Mutating a nanobody against a bacterial polymerase nucleotidyl transferase domain-containing protein

Target: MSPPDRLKHILNEYLQGIREALGHELDSLVLYGSQARGEATDESDIDVLCIMRGPFDYGELILKTGEVSAELSLKHEVVISTAFVTRSDYESRNTPFLMNVRREAVTI

Starting nanobody: EVQLVESGGGLVKPGGSLRLSCAASGFILKDYDNFWFRQAPGKEREFVSAIDPDDKIYYADSVKGRFTISRDNAKNSLYLQMNSLRAEDTAVYYCVTLIHDDVVVFQYWGQGTLVTVSS

Folding the sequences together gives this model.
């Protein structure tokens, strides 16, 4: 399996797991960082932003989502780094991070 | 690049002790919330302990009095001292950090270290 096809498989498995864990609370999932820019190496993290439909509790997120990340990181021998933001803030806030993500992100 | 690497897991008899370590790189642990979580075989992941940037410390009821969290800021490392270990403490232990950047929350996990408490 080629590297781009392997990434697609990992991201599809991650999406299925995170949709199961978050249900209606998940609005969408985007890939950002070196993988999204096509600059990744074998050692690069897979950087994923979970865009949430509304406000969320950070403690609940750790409990709901941590298993998905850990299982897939172990299974595929990769590091999946997860970040969270609301849809409203994702669209409206102009922090350096969010401006860069909106420019480079690939919807999963 | 942000990394968390746990170590110190192993096999220990009931009543024994272990000390877990988590070496952090790519960020300063003291600036953020740092956690230990664990997951026993076939069970949901559970909170164990936390320390925040103001050095406020939290424990799950099941470990209070037996486990002690600490942070060495010079070594950028998080520790969990586990005493009076019981069979039900058997689990993979994870170091976790939440990094809040304005409205975005970054969640970082280590790979985990296995603790087995058995006769």
């Amino acid at each position: 399996m080629s590297p781009p096809d392997r990434l697609k498989h990992i991201l599809n498995e991650y999406l299925q797991g995170i949709r199961e864990a978050l249900g209606h609370e998940l609005d969408s999932l985007v890939l950002y960082g070196s993988q999204a820019r096509g600059e990744a190496t074998d050692e690069s993290d897979i950087d994923v932003l979970c865009i949430m439909r509304g406000p969320f509790d950070y403690g609940e997120l750790i409990l709901k989502t941590g298993e998905v990340s850990a299982e897939l990181s172990l299974k595929h021998e990769v590091v999946i780094s997860t970040a969270f933001v609301t849809r409203s803030d994702y669209e409206s806030r102009n922090t350096p991070f969010l401006m860069n993500v909106r420019r480079e992100a690939v919807t999963i | 690049e942000v990394q968390l690497v746990e170590s110190g897991g192993g096999l220990v008899k009931p009543g024994g002790s272990l000390r877990l370590s988590c070496a952090a790189s790519g960020f300063i642990l003291k600036d953020y919330d740092n956690f230990w979580f664990r997951q026993a075989p076939g069970k949901e992941r559970e909170f164990v302990s936390a320390i925040d940037p103001d050095d406020k410390i939290y424990y799950a009821d099941s470990v209070k009095g037996r486990f002690t969290i600490s942070r060495d800021n010079a070594k950028n490392s998080l520790y969990l001292q586990m005493n009076s270990l019981r069979a039900e403490d058997t689990a993979v232990y994870y170091c976790v950090t939440l990094i809040h950047d304005d409205v975005v929350v970054f969640q970082y996990w280590g790979q985990g270290t296995l603790v087995t408490v058995s006769s």

The target's site combines a helix bearing Y58, I62 and L63, a strand from T82 to V85, and a nearby patch including D89, R93, F97 and L98. The binder's CDR3 pairs with the strand through backbone hydrogen bonds, while its F35, F37 and W109 cover the helix.

Numbering is sequential along each chain, with no antibody scheme. Each trial mutates the incumbent, the best binder so far. All structures and binding effects are computed from a model's view of the interface, not measured.

Trial 1. Y58S/V103P would impair recognition of the target. True?

Prediction: Not true; recognition would improve. In CDR3, proline keeps valine's contacts with target D89 and R93 and adds target V85 and L98. It may fill this patch better and stiffen the loop, although Y58S, off the interface in CDR2, could also contribute. Both mutations carry forward.

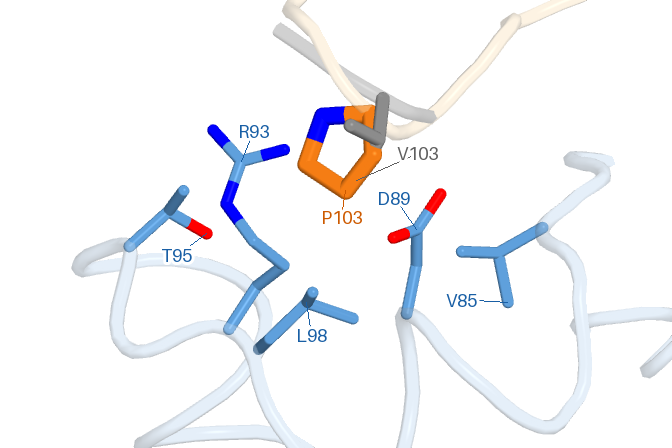
V103P beside target V85, D89, R93, T95 and L98, with the old side chain gray, the new orange and target residues blue. The close-ups each come from a single predicted structure, whose polar contacts are dashed; the text follows the consensus of the predictions, so the two can differ.

Trial 2. P53Y/V105G: keep or toss, binding-wise?

Prediction: Toss; binding worsens. In CDR3, glycine trades valine's contact with target F56 for a backbone hydrogen bond to target Y58, and stays paired with target F84. CDR2 position 53 makes no lasting contact either way. Either mutation could be responsible.

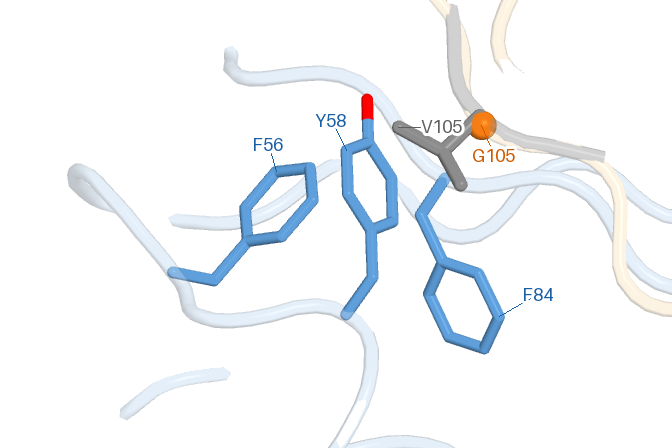
V105G with target F56, Y58 and F84.

Trial 3. What is N34D/D55G likely to do to binding?

Prediction: Likely nothing. CDR1 gains a negative charge and CDR2 loses one, but neither position engages the target before or after. The incumbent stays.

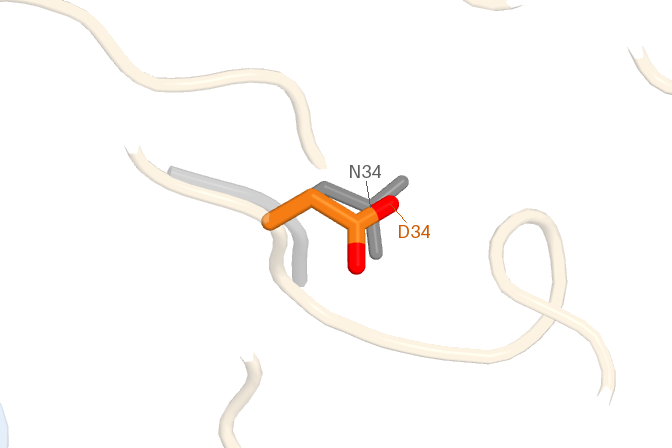
N34D, with no target residue close enough to draw.

Trial 4. Does L29S/D102G/V105G enhance binding?

Prediction: Yes, it enhances binding. In CDR3, G102 gives up a salt bridge to target R93, and G105 loses target F56 while keeping its backbone bond to target F84. CDR1 position 29 remains off the interface. Elsewhere, binder F35 gains target G59 and binder R45 loses target G66. The glycines may let the loop settle better, but the contacts do not establish why. All three mutations carry forward.

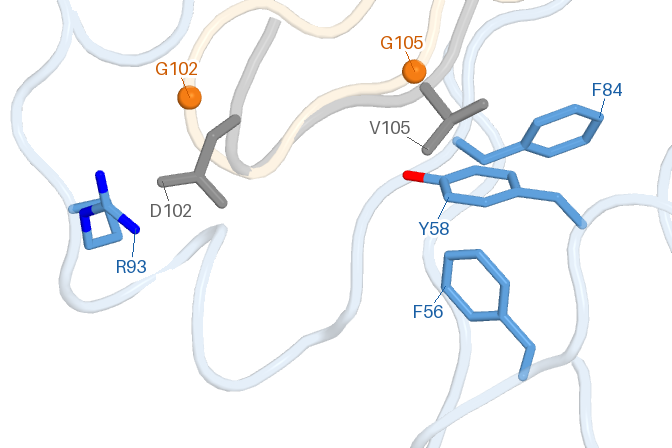
V105G and D102G with target F56, Y58, F84 and R93.

Trial 5. Is H100I/G105L a stronger binder than the incumbent, or a weaker one?

Prediction: A weaker one. In CDR3, I100 meets target Y58 as histidine does, and L105 adds target F56, Y58 and F84. However, binder P103 loses target L98 and binder F35 loses target G59, so the new packing may come at the expense of fit elsewhere.

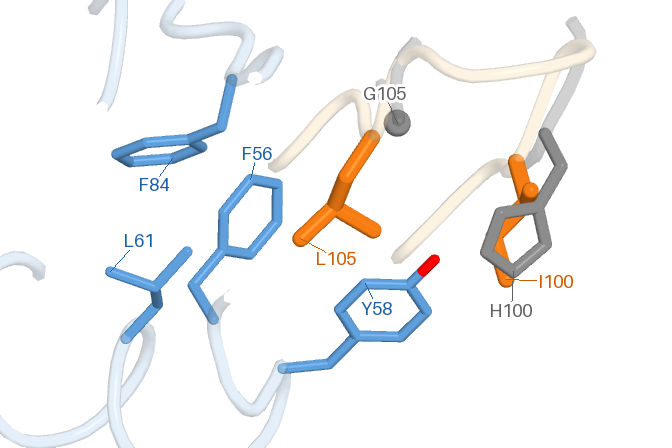
G105L and H100I with target F56, Y58, L61 and F84.

Trial 6. F35N/L98Y/V104W would impair recognition. True?

Prediction: True, severely. No reliable complex emerges. In the incumbent, binder F35 and L98 cover target Y58 and I62, while binder V104 nestles among target V85, F97 and L98. Asparagine may strip away nonpolar surface and the larger rings may crowd the site, but their effects cannot be separated.

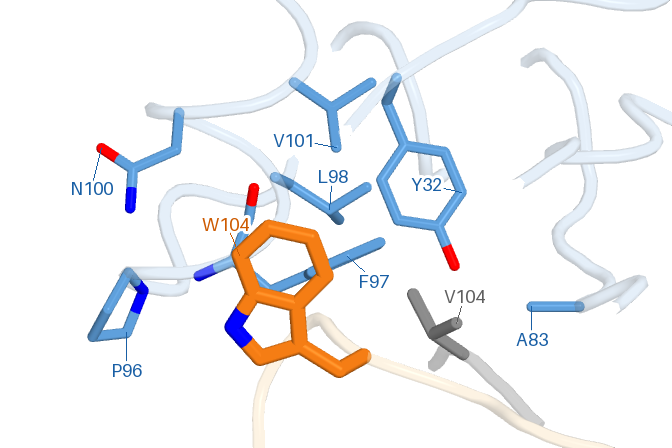
V104W laid onto the earlier design's pose, with target Y32, A83, P96, F97, L98, N100 and V101.

Trial 7. L98H/F106P: keep or toss?

Prediction: Toss; binding worsens greatly, and the binder's placement becomes uncertain. Polar histidine replaces a CDR3 leucine lying against target Y58, I62 and F84. Proline removes the ring that meets target A83 and F97, and may also distort the strand pairing on either side.

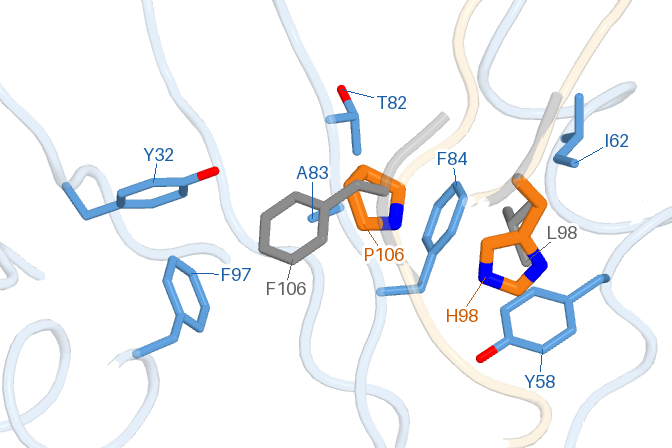
F106P and L98H laid onto the earlier design's pose, with target Y32, Y58, I62, T82, A83, F84 and F97.

Trial 8. What is P103F/V104Y likely to do to binding?

Prediction: Likely diminish it sharply. The variant cannot be placed with confidence. Compact proline and valine share the surface around target V85 and L98, which may lack room for adjacent aromatic rings.

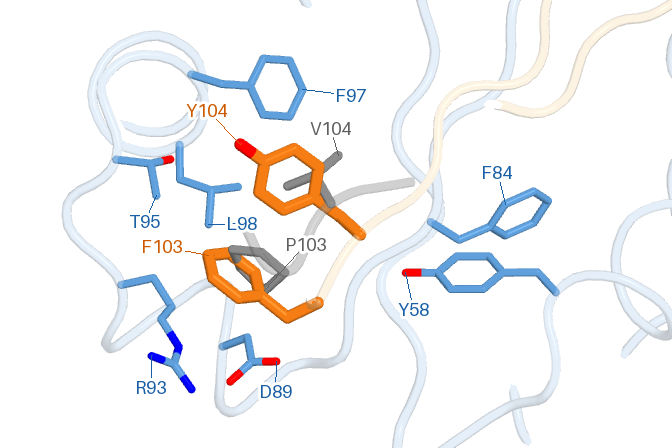
P103F and V104Y with target Y58, F84, D89, R93, T95, F97 and L98.

Trial 9. Does L98I/G105K enhance binding?

Prediction: No, binding is about the same. Isoleucine retains target Y58 and I62 but loses target F84. Lysine reaches target F56 and preserves the backbone bond to target F84, so position 105 can apparently accommodate a long, flexible side chain. The incumbent stays.

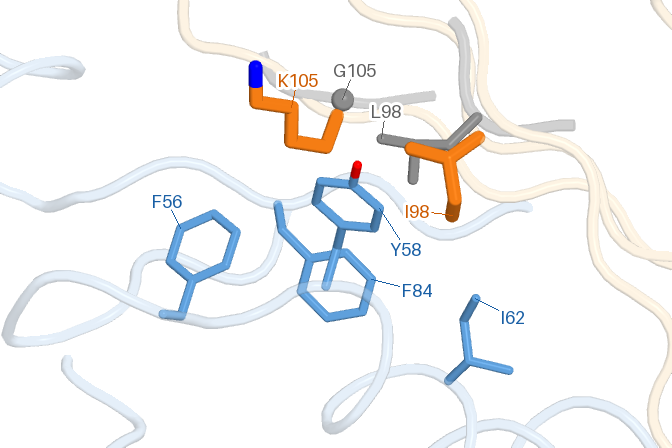
G105K and L98I with target F56, Y58, I62 and F84.

Trial 10. Which describes D101M/F106E: stronger than the incumbent, or weaker?

Prediction: Far weaker, with no dependable bound structure. In the incumbent, binder D101 only grazes target F97, whereas binder F106 rests against target A83 and F97. Putting a carboxylate on that nonpolar surface is the likelier problem, though it is not tested alone.

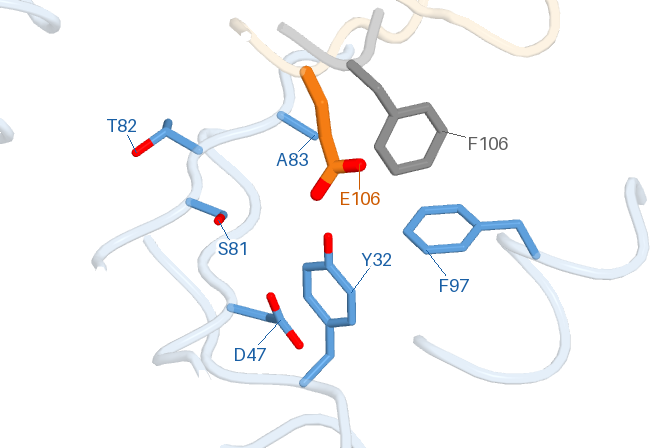
F106E laid onto the earlier design's pose, with target Y32, D47, S81, T82, A83 and F97.

Trial 11. D101I/G105F would impair recognition. True?

Prediction: True, recognition would be impaired. I101 loses aspartate's faint contact with target F97. F105 gains target Y58, but binder F35 loses target G59, as in trial 5. A bulky hydrophobe at 105 may shift the binder on the helix, although D101I could also matter.

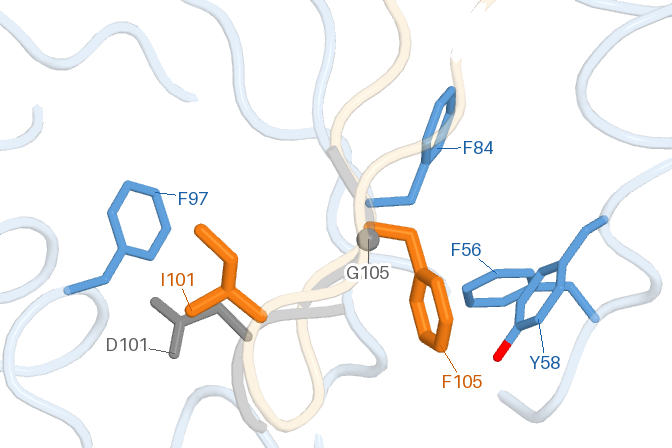
G105F and D101I with target F56, Y58, F84 and F97.

Trial 12. G102D/P103V: keep or toss?

Prediction: Toss; binding worsens. Restoring these starting residues recovers the salt bridge to target R93 and contact with target T95, but sacrifices proline's contacts with target V85 and L98. This suggests that the glycine and proline pair offers a fit worth more than the charge pairing.

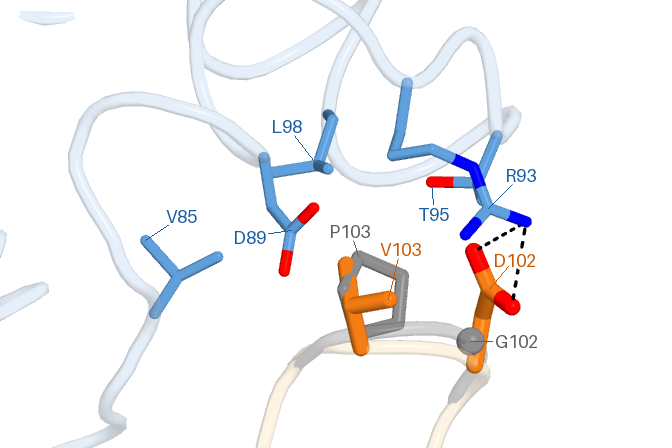
P103V and G102D with target V85, D89, R93, T95 and L98.

Trial 13. What is D101L/P103I/G105N likely to do to binding?

Prediction: Likely diminish it greatly. With no trustworthy complex, the new contacts are unknown. Replacing both the proline against target V85 and the glycine paired with target F84 may alter CDR3's shape, while D101L removes a charge at the interface's edge.

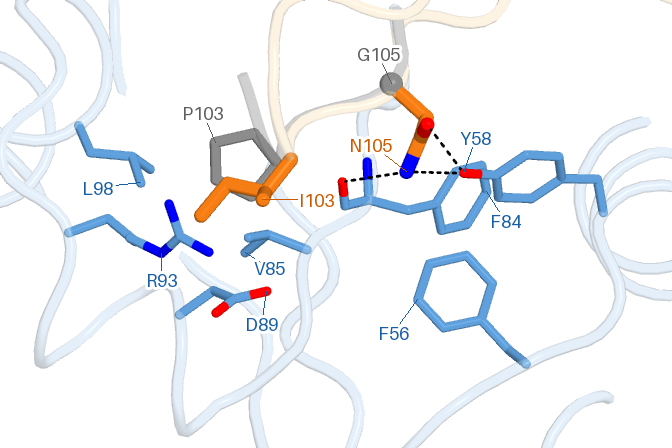
P103I and G105N with target F56, Y58, F84, V85, D89, R93 and L98.

Trial 14. Does H100W/F106V enhance binding?

Prediction: No, it greatly reduces binding. W100 still meets target Y58, while the shorter V106 keeps target A83 but no longer reaches target F97. Losing that aromatic contact is a plausible cause, though tryptophan's bulk may contribute.

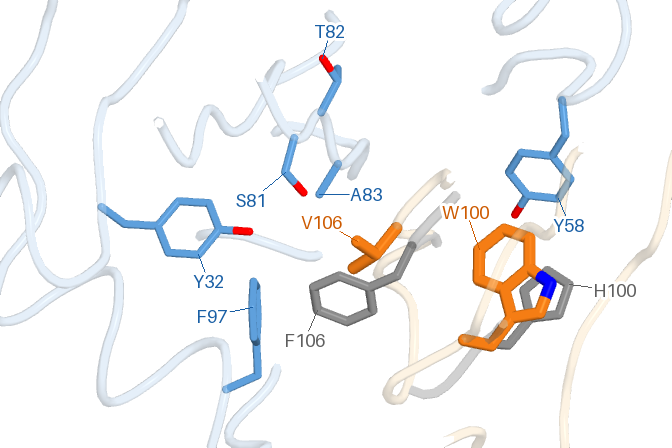
F106V and H100W with target Y32, Y58, S81, T82, A83 and F97.

Trial 15. Is K30D/Q107E stronger than the incumbent, or weaker?

Prediction: Weaker. In CDR3, glutamine bonds to the backbone of target T82 and leans on target F84. Glutamate keeps the latter contact, pairs backbone to backbone with target T82 and meets target I62. Its charge may be costly among these nonpolar neighbors. CDR1 position 30 stays off the interface, but its charge reversal could also count.

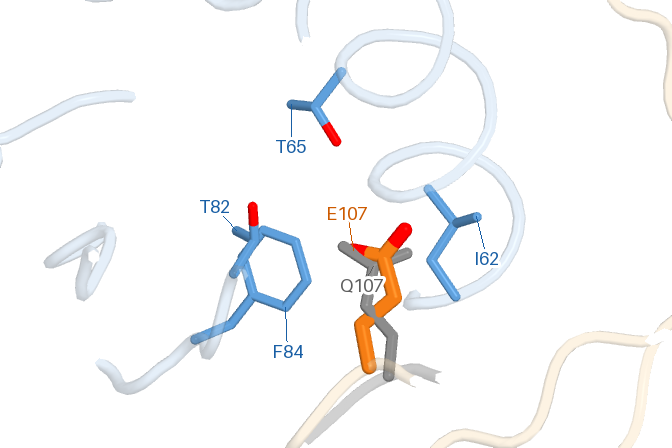
Q107E with target I62, T65, T82 and F84.

Trial 16. L98I/V104M would impair recognition. True?

Prediction: Not true; recognition stays about steady. Isoleucine again loses target F84. Methionine keeps valine's contacts with target V85, F97 and L98 and extends to target L49, suggesting room for a flexible nonpolar chain. Neither mutation is retained.

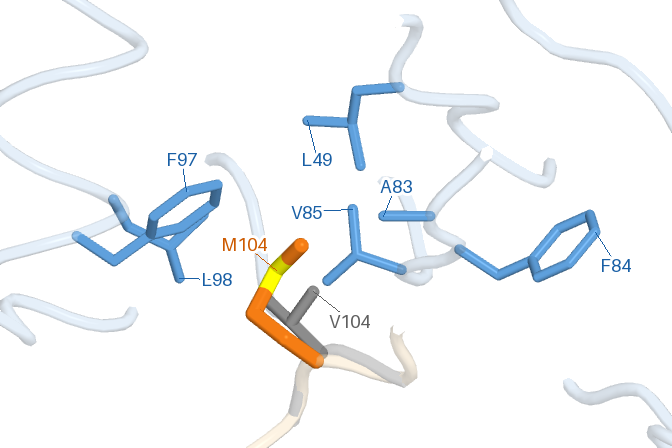
V104M with target L49, A83, F84, V85, F97 and L98.

Trial 17. H100L/P103D: keep or toss?

Prediction: Toss; binding worsens drastically, leaving no convincing arrangement. Leucine replaces the histidine against target Y58. Aspartate would remove proline's nonpolar ring and bring a negative charge near target D89, which may repel it.

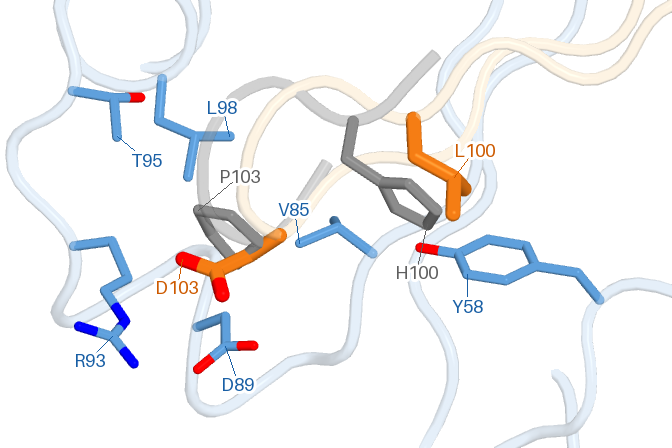
P103D and H100L with target Y58, V85, D89, R93, T95 and L98.

Trial 18. What is L98T/D101S/P103R likely to do to binding?

Prediction: Likely diminish it severely. The complex is too uncertain to read. Arginine may be too large for proline's place or be repelled by target R93, and threonine offers less nonpolar surface to target Y58 and I62. The role of D101S is unclear.

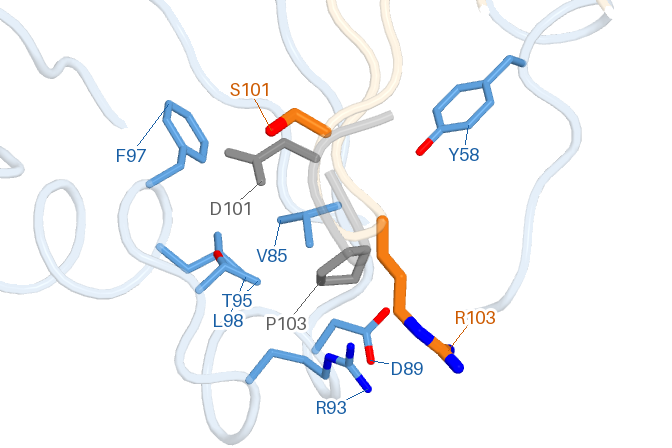
P103R and D101S with target Y58, V85, D89, R93, T95, F97 and L98.

Trial 19. Does D31K/N34D enhance binding?

Prediction: Yes, it enhances binding. Neither CDR1 position touches the target consistently before or after, so contacts do not explain the gain. The neutral result with N34D in trial 3 hints at D31K or the combination, but neither mutation is tested alone. Both carry forward.

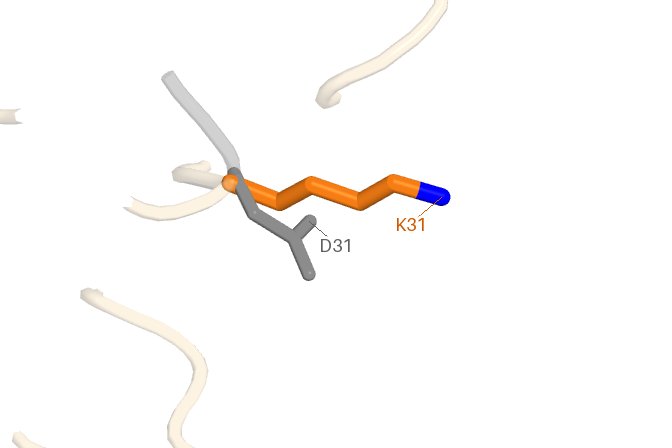
D31K, with no target residue close enough to draw.

The best design comes from trial 19 and carries L29S/D31K/N34D/Y58S/D102G/V103P/V105G. Its interface is confidently modelled, and it is predicted to bind far better than the start.

Final nanobody: EVQLVESGGGLVKPGGSLRLSCAASGFISKKYDDFWFRQAPGKEREFVSAIDPDDKISYADSVKGRFTISRDNAKNSLYLQMNSLRAEDTAVYYCVTLIHDGPVGFQYWGQGTLVTVSS

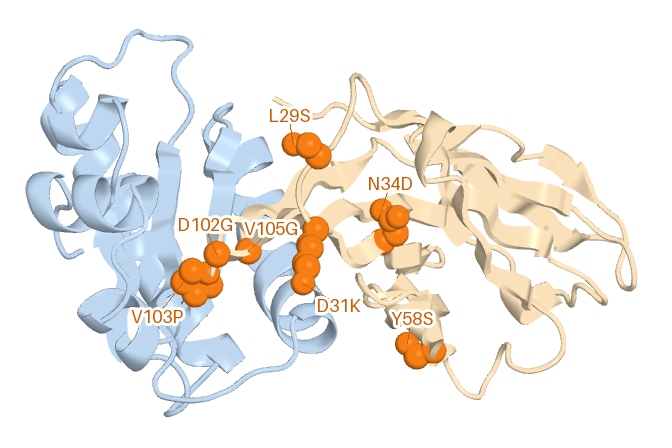
The final complex, with the target pale blue, the binder pale orange and side chains that differ from the start as orange spheres.

The predictions favor a binder that hydrogen-bonds to the backbone of target F84 and T82 through positions 105 and 107, with nonpolar packing on both sides. Binder F35, F37, L98, H100 and W109 cover the helix around target Y58 and I62. Across the strand, the patch of target V85, F97 and L98 is best served by binder proline at 103, valine or methionine at 104, and phenylalanine at 106. Glycine at binder 102 and 105 and neutral glutamine at 107 complete the favored loop, with isoleucine at 98 and lysine at 105 apparently tolerated.

The predictions disfavor binders that replace P103 or F106, or that put polar residues at 98, large rings at 104, leucine or phenylalanine at 105, or a negative charge at 107. Because the mutations come in groups, these preferences are inferences. Overall, preserving the fit of CDR3 appears more valuable than adding side-chain contacts or a salt bridge.